Side-chain substitutions in a minibinder designed against a Paenibacillus DUF4937 domain-containing protein

Target sequence: MFVKWIECSVLKSKLHHFSSAQEKWSSLSNVQGCAGQLGGWEHRKEMSIAHIFGFWTDELSYQQFMNGYHDDIYERTGQSGTFEGINIVSGHMSDDALSSIISKSDRLRYISENSDLASFVKLQLLVQDCVQFESKIMLKAGQMKGVHLDIELEPSWTAKNKAV

Starting binder, 85 residues: MSTEELEKEILEYIEKLKEKFKGNEKAMEILDRLEKLAKKIADDKEKLERYYRAVKFLDENLDDELMDEFADELMENVEELEKEM

Co-folded model of the target and the binder:
């Protein structure tokens, strides 16, 4: 499974505009190769960071989406101009159980671990304070993440592919 | 740990990985290169300590699905590490 992890820095005055645009990505539920998407806010002193995790069957399916439908969806959402900065990290995750929990999850945690051969993020999805999903995201070469994250998920940002 | 003990532990992890990924030709190529690199740095304790942690991480975290999905990127990481060491 290919994982796309997007971090958007958002001014406090634009949180509603970003969230409204992010909600329109629900159309991902109809995109072939998209297993789902979820995210939430990390609130900081002057800005907030939107964390968005996209889960794809494989990297090829993701690239086909980027070459096809992405720009049309992005334009329709009105997301341009809602954030000040963007960082994108990619990785691989071994799991088929995600589809059963993605719509039920209310909290996300991760802890990063690094070595000379690979960097990993241990991702946890929670339902009512109980860890219901745990997997390791093996980050692409040369990519780094912060040491940890612990956020509430925004239910309105969740997309789950209805196709098997 | 001594350099001899570190090298031995690294090679044992690599043998464990070879058994785990038996029959995966890409994985076996990667693991053969990791074995050669371990022998190349056998006299450098600092490099062996870093390498031990890295190989242990692979053993603890890689499964068949991740190895298949990550093999090309792991080979790139091995190639970069070979240049550094």
């Amino acid at each position: 499974m290919f994982v796309k992890w997007i971090e958007c820095s958002v001014l406090k005055s634009k949180l509603h505009h970003f969230s409204s645009a992010q909600e329109k990505w629900s159309s991902l539920s109809n995109v072939q190769g998209c297993a789902g998407q979820l995210g939430g806010w990390e609130h900081r002193k002057e800005m907030s960071i939107a964390h968005i995790f996209g889960f794809w069957t494989d990297e090829l399916s993701y690239q086909q989406f980027m070459n096809g439908y992405h720009d049309d969806i992005y334009e329709r959402t009105g997301q341009s101009g809602t954030f000040e900065g963007i960082n994108i990290v990619s990785g691989h995750m071994s799991d088929d159980a995600l589809s059963s929990i993605i719509s039920k999850s209310d909290r996300l945690r991760y802890i990063s671990e690094n070595s000379d051969l690979a960097s990993f993020v241990k991702l946890q999805l929670l339902v009512q304070d109980c860890v219901q999903f745990e997997s390791k995201i093996m980050l692409k070469a040369g990519q780094m993440k912060g040491v940890h994250l612990d956020i509430e998920l925004e239910p309105s940002w969740t997309a789950k592919n209805k196709a098997v | 740990m001594s350099t001899e003990e570190l090298e031995k532990e690294i090679l044992e992890y690599i043998e464990k990985l070879k058994e785990k990924f038996k029959g995966n030709e890409k994985a076996m190529e990667i693991l053969d290169r990791l074995e050669k690199l371990a022998k190349k740095i056998a006299d450098d304790k600092e490099k062996l300590e870093r390498y031990y942690r890295a190989v242990k991480f692979l053993d603890e975290n890689l499964d068949d699905e991740l190895m298949d999905e990550f093999a090309d990127e792991l080979m790139e990481n091995v190639e970069e590490l070979e240049k550094e060491m």

The site comprised the target's strand residues M1, H92, M93, E113, S115, A118, F120 and K136 to L139, with loop residues S94, D116, L117, K140 and A141. The binder met it mainly through helices 3 and 4 and the loop between them. All structures and binding effects described here were predicted by computation, not measured. Every substitution was made in the binder, on the best sequence so far, called the working design.

The interaction made by A54M/F57D/E73K/E76K was predicted to be far weaker than that of the starting binder. Binder A54 had rested against target L117, F57 against target E113, S115 and F120, and E73 had formed a salt bridge with target K140, while E76 only grazed target A141. The variant could not be placed reliably. Acid near E113 and lysine near K140 may both have been repelled.

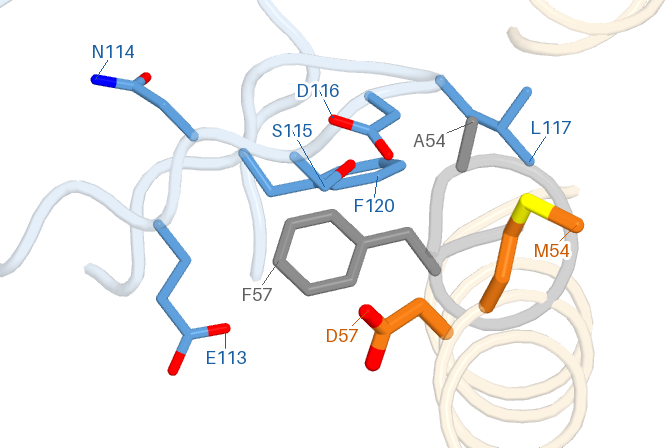
F57D and A54M near target E113, S115, L117 and F120, with old side chains gray, new ones orange and target residues blue. Throughout, dashed lines are the polar contacts of just the one model drawn; the text follows the consensus of the predictions, so the two can differ.

F57N/E65D/L66N/E80Q was expected to leave the binder far better able to bind, and became the working design. Binder N57 kept contact with target S115 and F120 but not E113, which gained a hydrogen bond from binder N61, while binder L58 reached F120. D65 made a backbone hydrogen bond to target S94, which E65 had lain against. N66 gave up most of leucine's packing around target H92 to S94 and M138, and position 80 stayed clear of the target. A smaller residue at 57 may have let helix 3 settle closer.

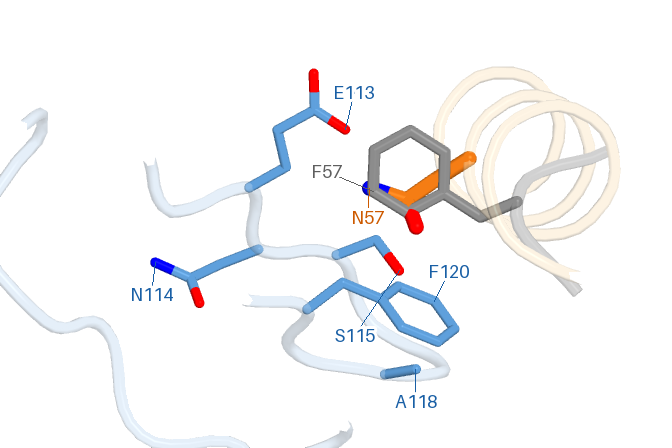
F57N beside target E113, S115 and F120.

L81S probably brought a large loss in predicted affinity. Binder L81 had lain against target D116 and L117, and with serine no dependable arrangement emerged. This end of helix 4 apparently needed a substantial nonpolar side chain.

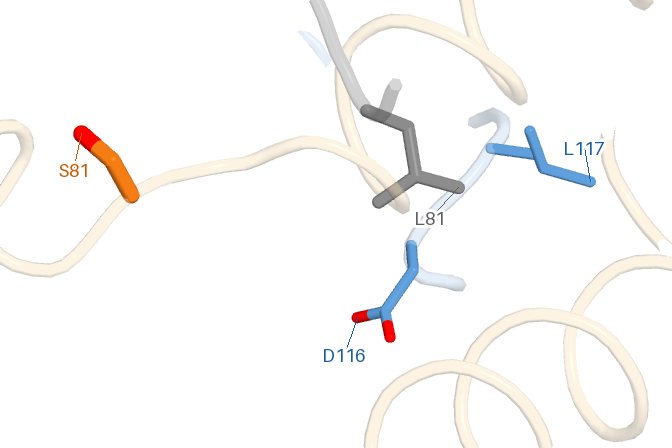
L81S, laid onto the earlier pose, beside target D116 and L117.

A54W/E60R/F70Q/L81N hurt modelled binding badly, and the binder docked differently. Binder positions 54 and 81 left target L117 for I86. R60 paired with target E7, whereas E60 had made a backbone hydrogen bond to target K136. Q70 touched target A141 instead of the H92, F120, K136 and M138 patch that F70 had covered. The new contacts evidently did not replace the old.

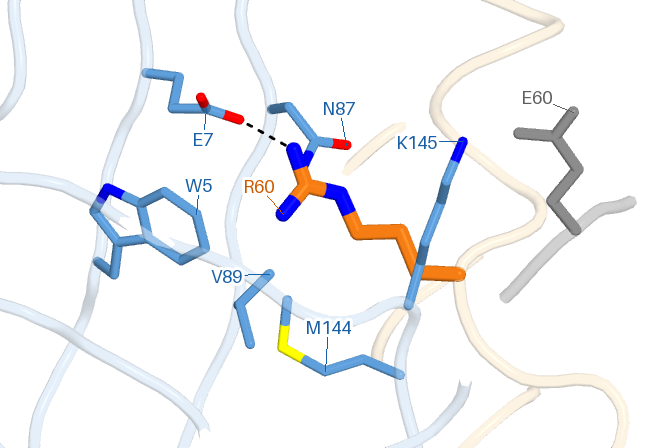
E60R near target E7, V89 and M144, with the old binder laid onto the new pose.

The computed interaction of N61I/F70G/L74Y/M85Y fell far below that of the working design, with no trustworthy placement. Binder N61 had hydrogen-bonded to target E113, F70 and L74 had met target M138, and M85 had brushed target D116. Isoleucine cannot make that side-chain bond and glycine removes the ring entirely, so either could have contributed.

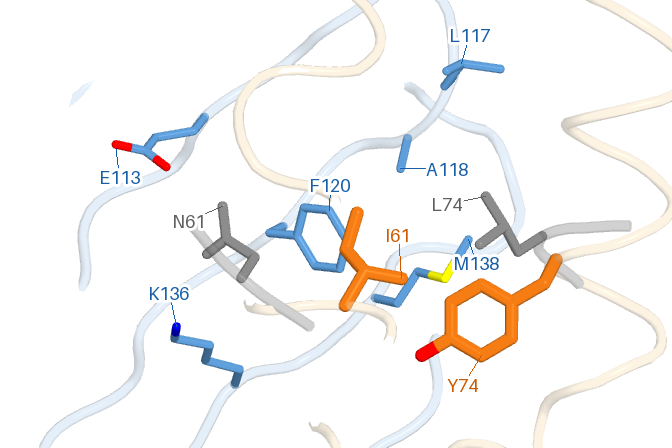
N61I and L74Y, laid onto the earlier pose, near target E113, F120, K136 and M138.

A54F was predicted to leave the binder plainly less able to bind. The ring added target A118 to alanine's contact with L117, and new polar contacts appeared elsewhere. However, binder L34 and L58 lost L117, and N57 lost target S115. Bulk at 54 seemed to displace its neighbours from the target loop.

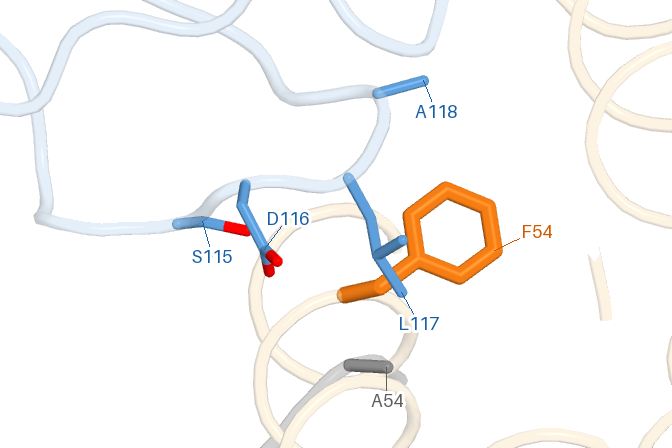
A54F beside target L117 and A118.

A54S/D65Y/N77A/L81M probably made no real difference to predicted affinity, and was not kept. Binder S54 traded packing against target L117 for hydrogen bonds to the D116 and L117 backbone, while A77 lost asparagine's bond to that backbone. Y65 retained the backbone bond to target S94, and M81 preserved leucine's contacts. Gains and losses may have cancelled.

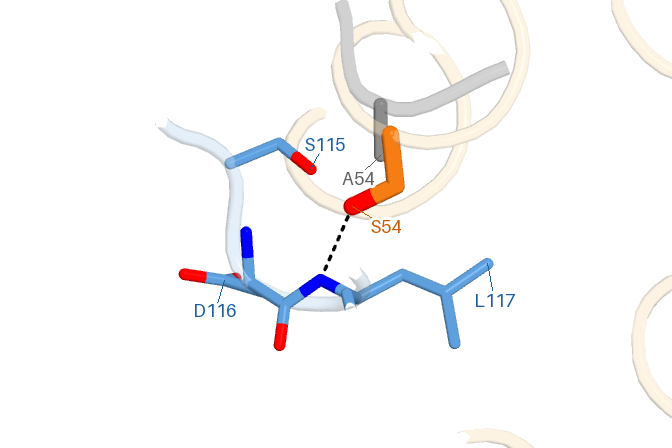
A54S beside target S115, D116 and L117.

A54S/E60Q/E69I/F70K greatly harmed predicted binding and left the binder's position uncertain. Binder E69 had hydrogen-bonded to the backbone of target M1 and lain along H92, M93 and S94. Losing that bond, or putting lysine into F70's largely nonpolar patch near target K136, seemed likelier causes than the previously tolerated S54 or the removal of E60's charge near target E113.

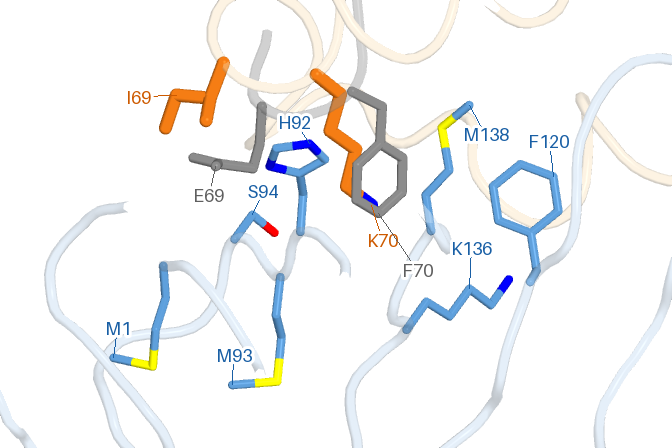
F70K and E69I, laid onto the earlier pose, near target M1, H92, F120, K136 and M138.

With Y51M, the modelled interaction plainly gained strength, and this became the working design. Binder Y51 had only skimmed target L117, and methionine made no lasting contact, so the contacts did not explain the gain.

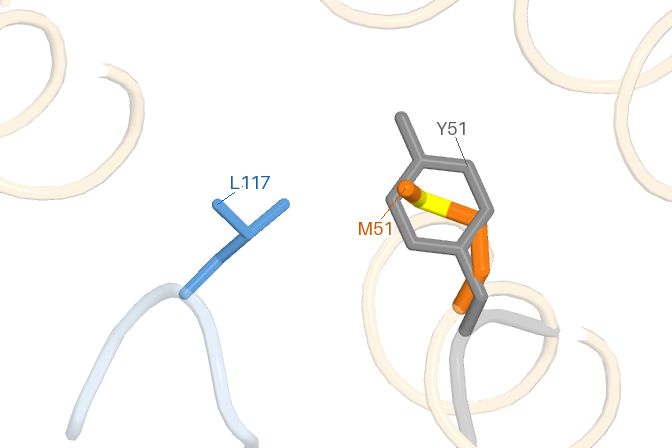
Y51M near target L117.

A54M/N57F/E69I/N77D was expected to make the binder much less able to bind, and no convincing complex formed. It put bulk where binder A54 and N57 had met target L117, S115 and F120, and removed E69's bond to target M1. It also placed a charge where N77 had bonded to the target L117 backbone, whose carbonyl aspartate could not donate to.

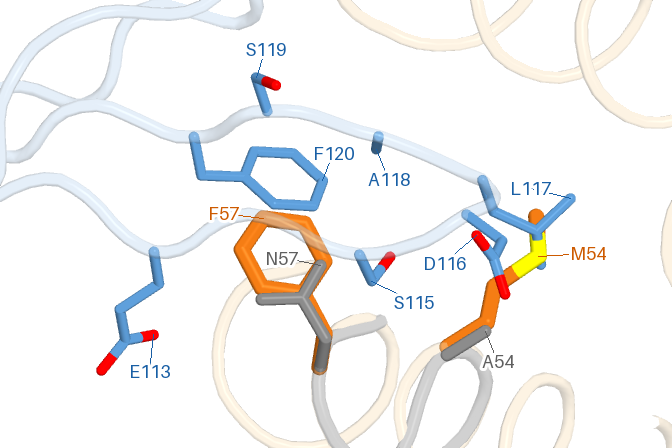
N57F and A54M, laid onto the earlier pose, near target S115, L117 and F120.

For N61L, the likely result was a large drop in computed affinity. Binder N61 had hydrogen-bonded to target E113 and K136 while touching F120. Leucine kept F120 and reached target M138, but retained only a backbone bond to K136, and binder L58 and L62 lost F120. Extra nonpolar surface apparently could not replace an amide suited to both charged neighbours.

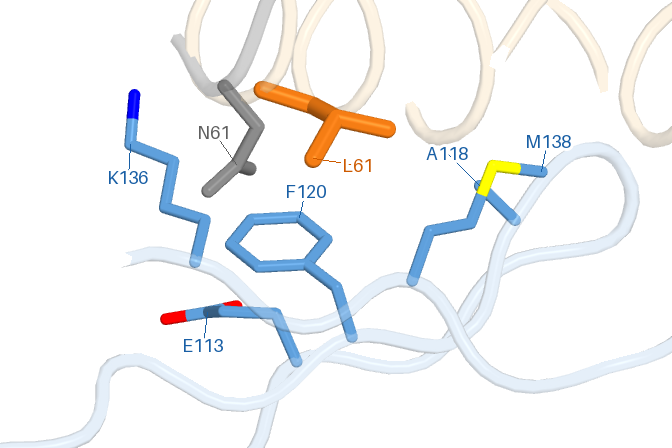
N61L among target E113, F120, K136 and M138.

R50P/R53L/E60D/E69N was very damaging to predicted binding. Binder P50 lost arginine's salt bridge to target D116, and proline may also have disturbed helix 3. N69 lost the bond to target M1 and scarcely reached S94, while L53 and D60 behaved like their predecessors. Binder N61 and D65 also lost bonds to target K136 and S94, respectively.

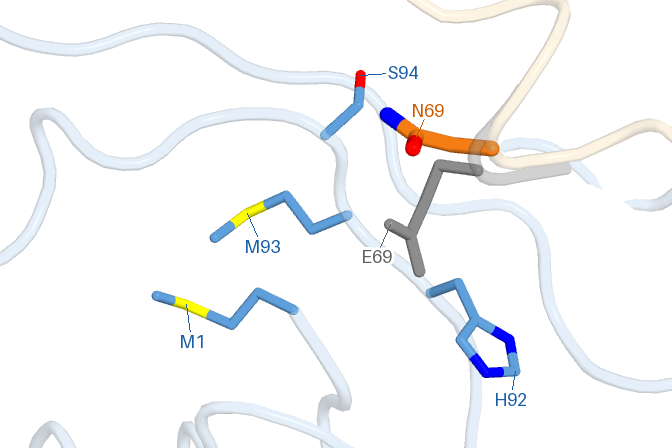
E69N near target M1, H92, M93 and S94.

The N57F variant's predicted interaction was far weaker than the working design's. Phenylalanine added target E113, N114 and A118 to asparagine's contacts, but binder L58 lost target F120 and E60 lost its backbone bond to target K136. This isolated reversal suggested that F57N had contributed to the earlier gain, and that the ring covered more surface at its neighbours' expense.

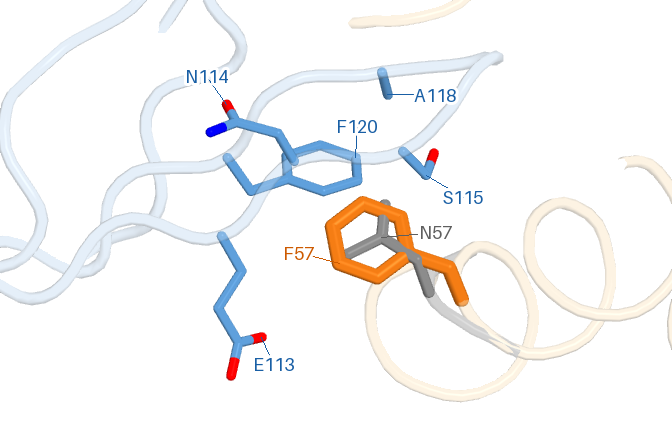
N57F beside target E113, N114, S115, A118 and F120.

E69Y was modelled as leaving the binder far less able to bind. Tyrosine touched only target S94, giving up glutamate's contacts with H92 and M93 and its bond to the M1 backbone. Binder D65 also lost its bond to S94. Glutamate's reach and carboxylate probably both mattered, consistent with the poor designs carrying isoleucine or asparagine here.

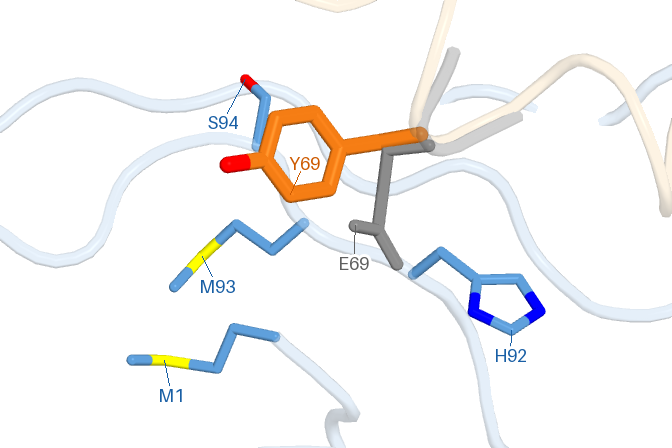
E69Y near target M1, H92, M93 and S94.

L34V/L62Q/E69Y/F70I probably cost a great deal of predicted affinity, and its placement was unresolved. Binder L34 had touched target L117, L62 target F120, and F70 target H92, F120 and M138. Shrinking or polarising these residues may have added harm, but E69Y alone had already caused a large loss.

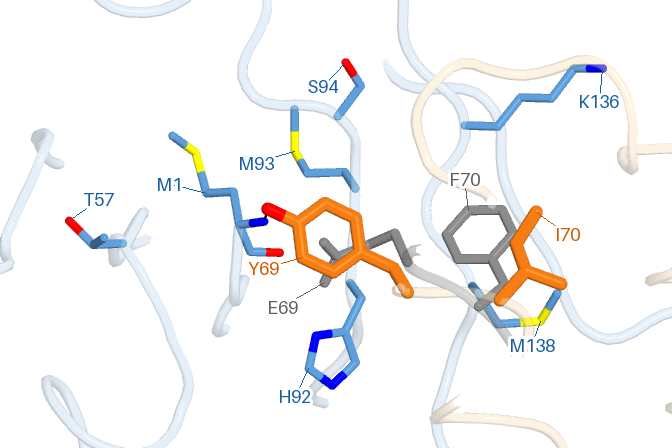
E69Y and F70I near target M1, H92, S94 and M138.

A54D/N61E/E69L/L81F sharply impaired computed binding. Binder D54 gained hydrogen bonds to the target's S115 to L117 stretch but sat near the like charge of D116. E61 formed a salt bridge with target K136 but lost the bond to E113. L69 kept glutamate's packing without its bond to target M1, and F81 met target D116 and L117 more fully than leucine had. Added contacts seemingly did not offset the charge clash and lost bonds.

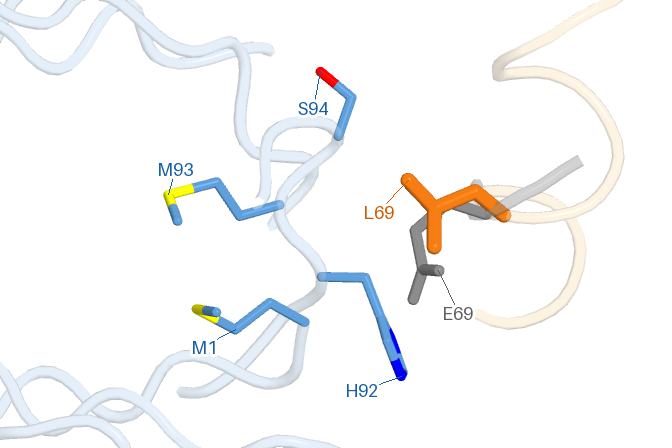
E69L beside target M1, H92, M93 and S94.

The best design overall carried Y51M/F57N/E65D/L66N/E80Q. It was predicted to bind far better than the starting binder, through a confidently modelled interface.

Final sequence: MSTEELEKEILEYIEKLKEKFKGNEKAMEILDRLEKLAKKIADDKEKLERMYRAVKNLDENLDDDNMDEFADELMENVEQLEKEM

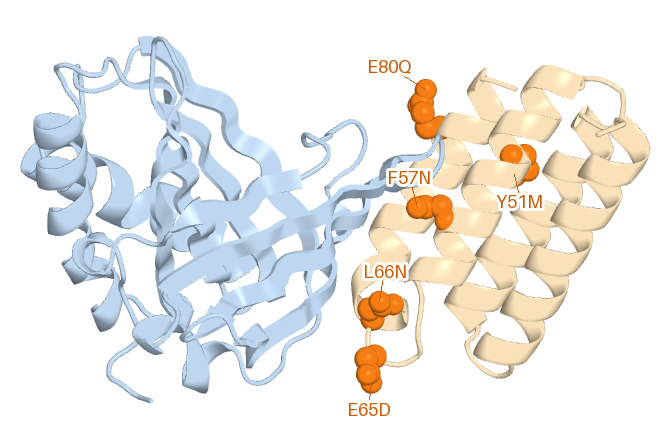
The final complex, with the target pale blue, the binder pale orange and side chains differing from the start as orange spheres.

The predictions favored a nonpolar surround for target L117, built from binder L34, A54, L58 and V78, with leucine, or perhaps methionine, at 81. Binder L58, L62, F70 and L74 covered target F120 and M138, though F70's importance was inferred only from combined substitutions. Among the polar positions, they favored binder N57 beside target S115 and F120, N61 between target E113 and K136, and E69 reaching the target M1 backbone. Binder R50 paired with target D116 and N77 bonded to the L117 backbone, but neither was tested alone, and a design lacking N77 held level. Methionine was preferred to tyrosine at 51 for no evident interfacial reason. The choices to avoid were phenylalanine at 54 or 57, leucine at 61, tyrosine at 69 and serine at 81. In these models, a larger side chain that touched more of the target was a poor exchange when it cost its neighbours their contacts.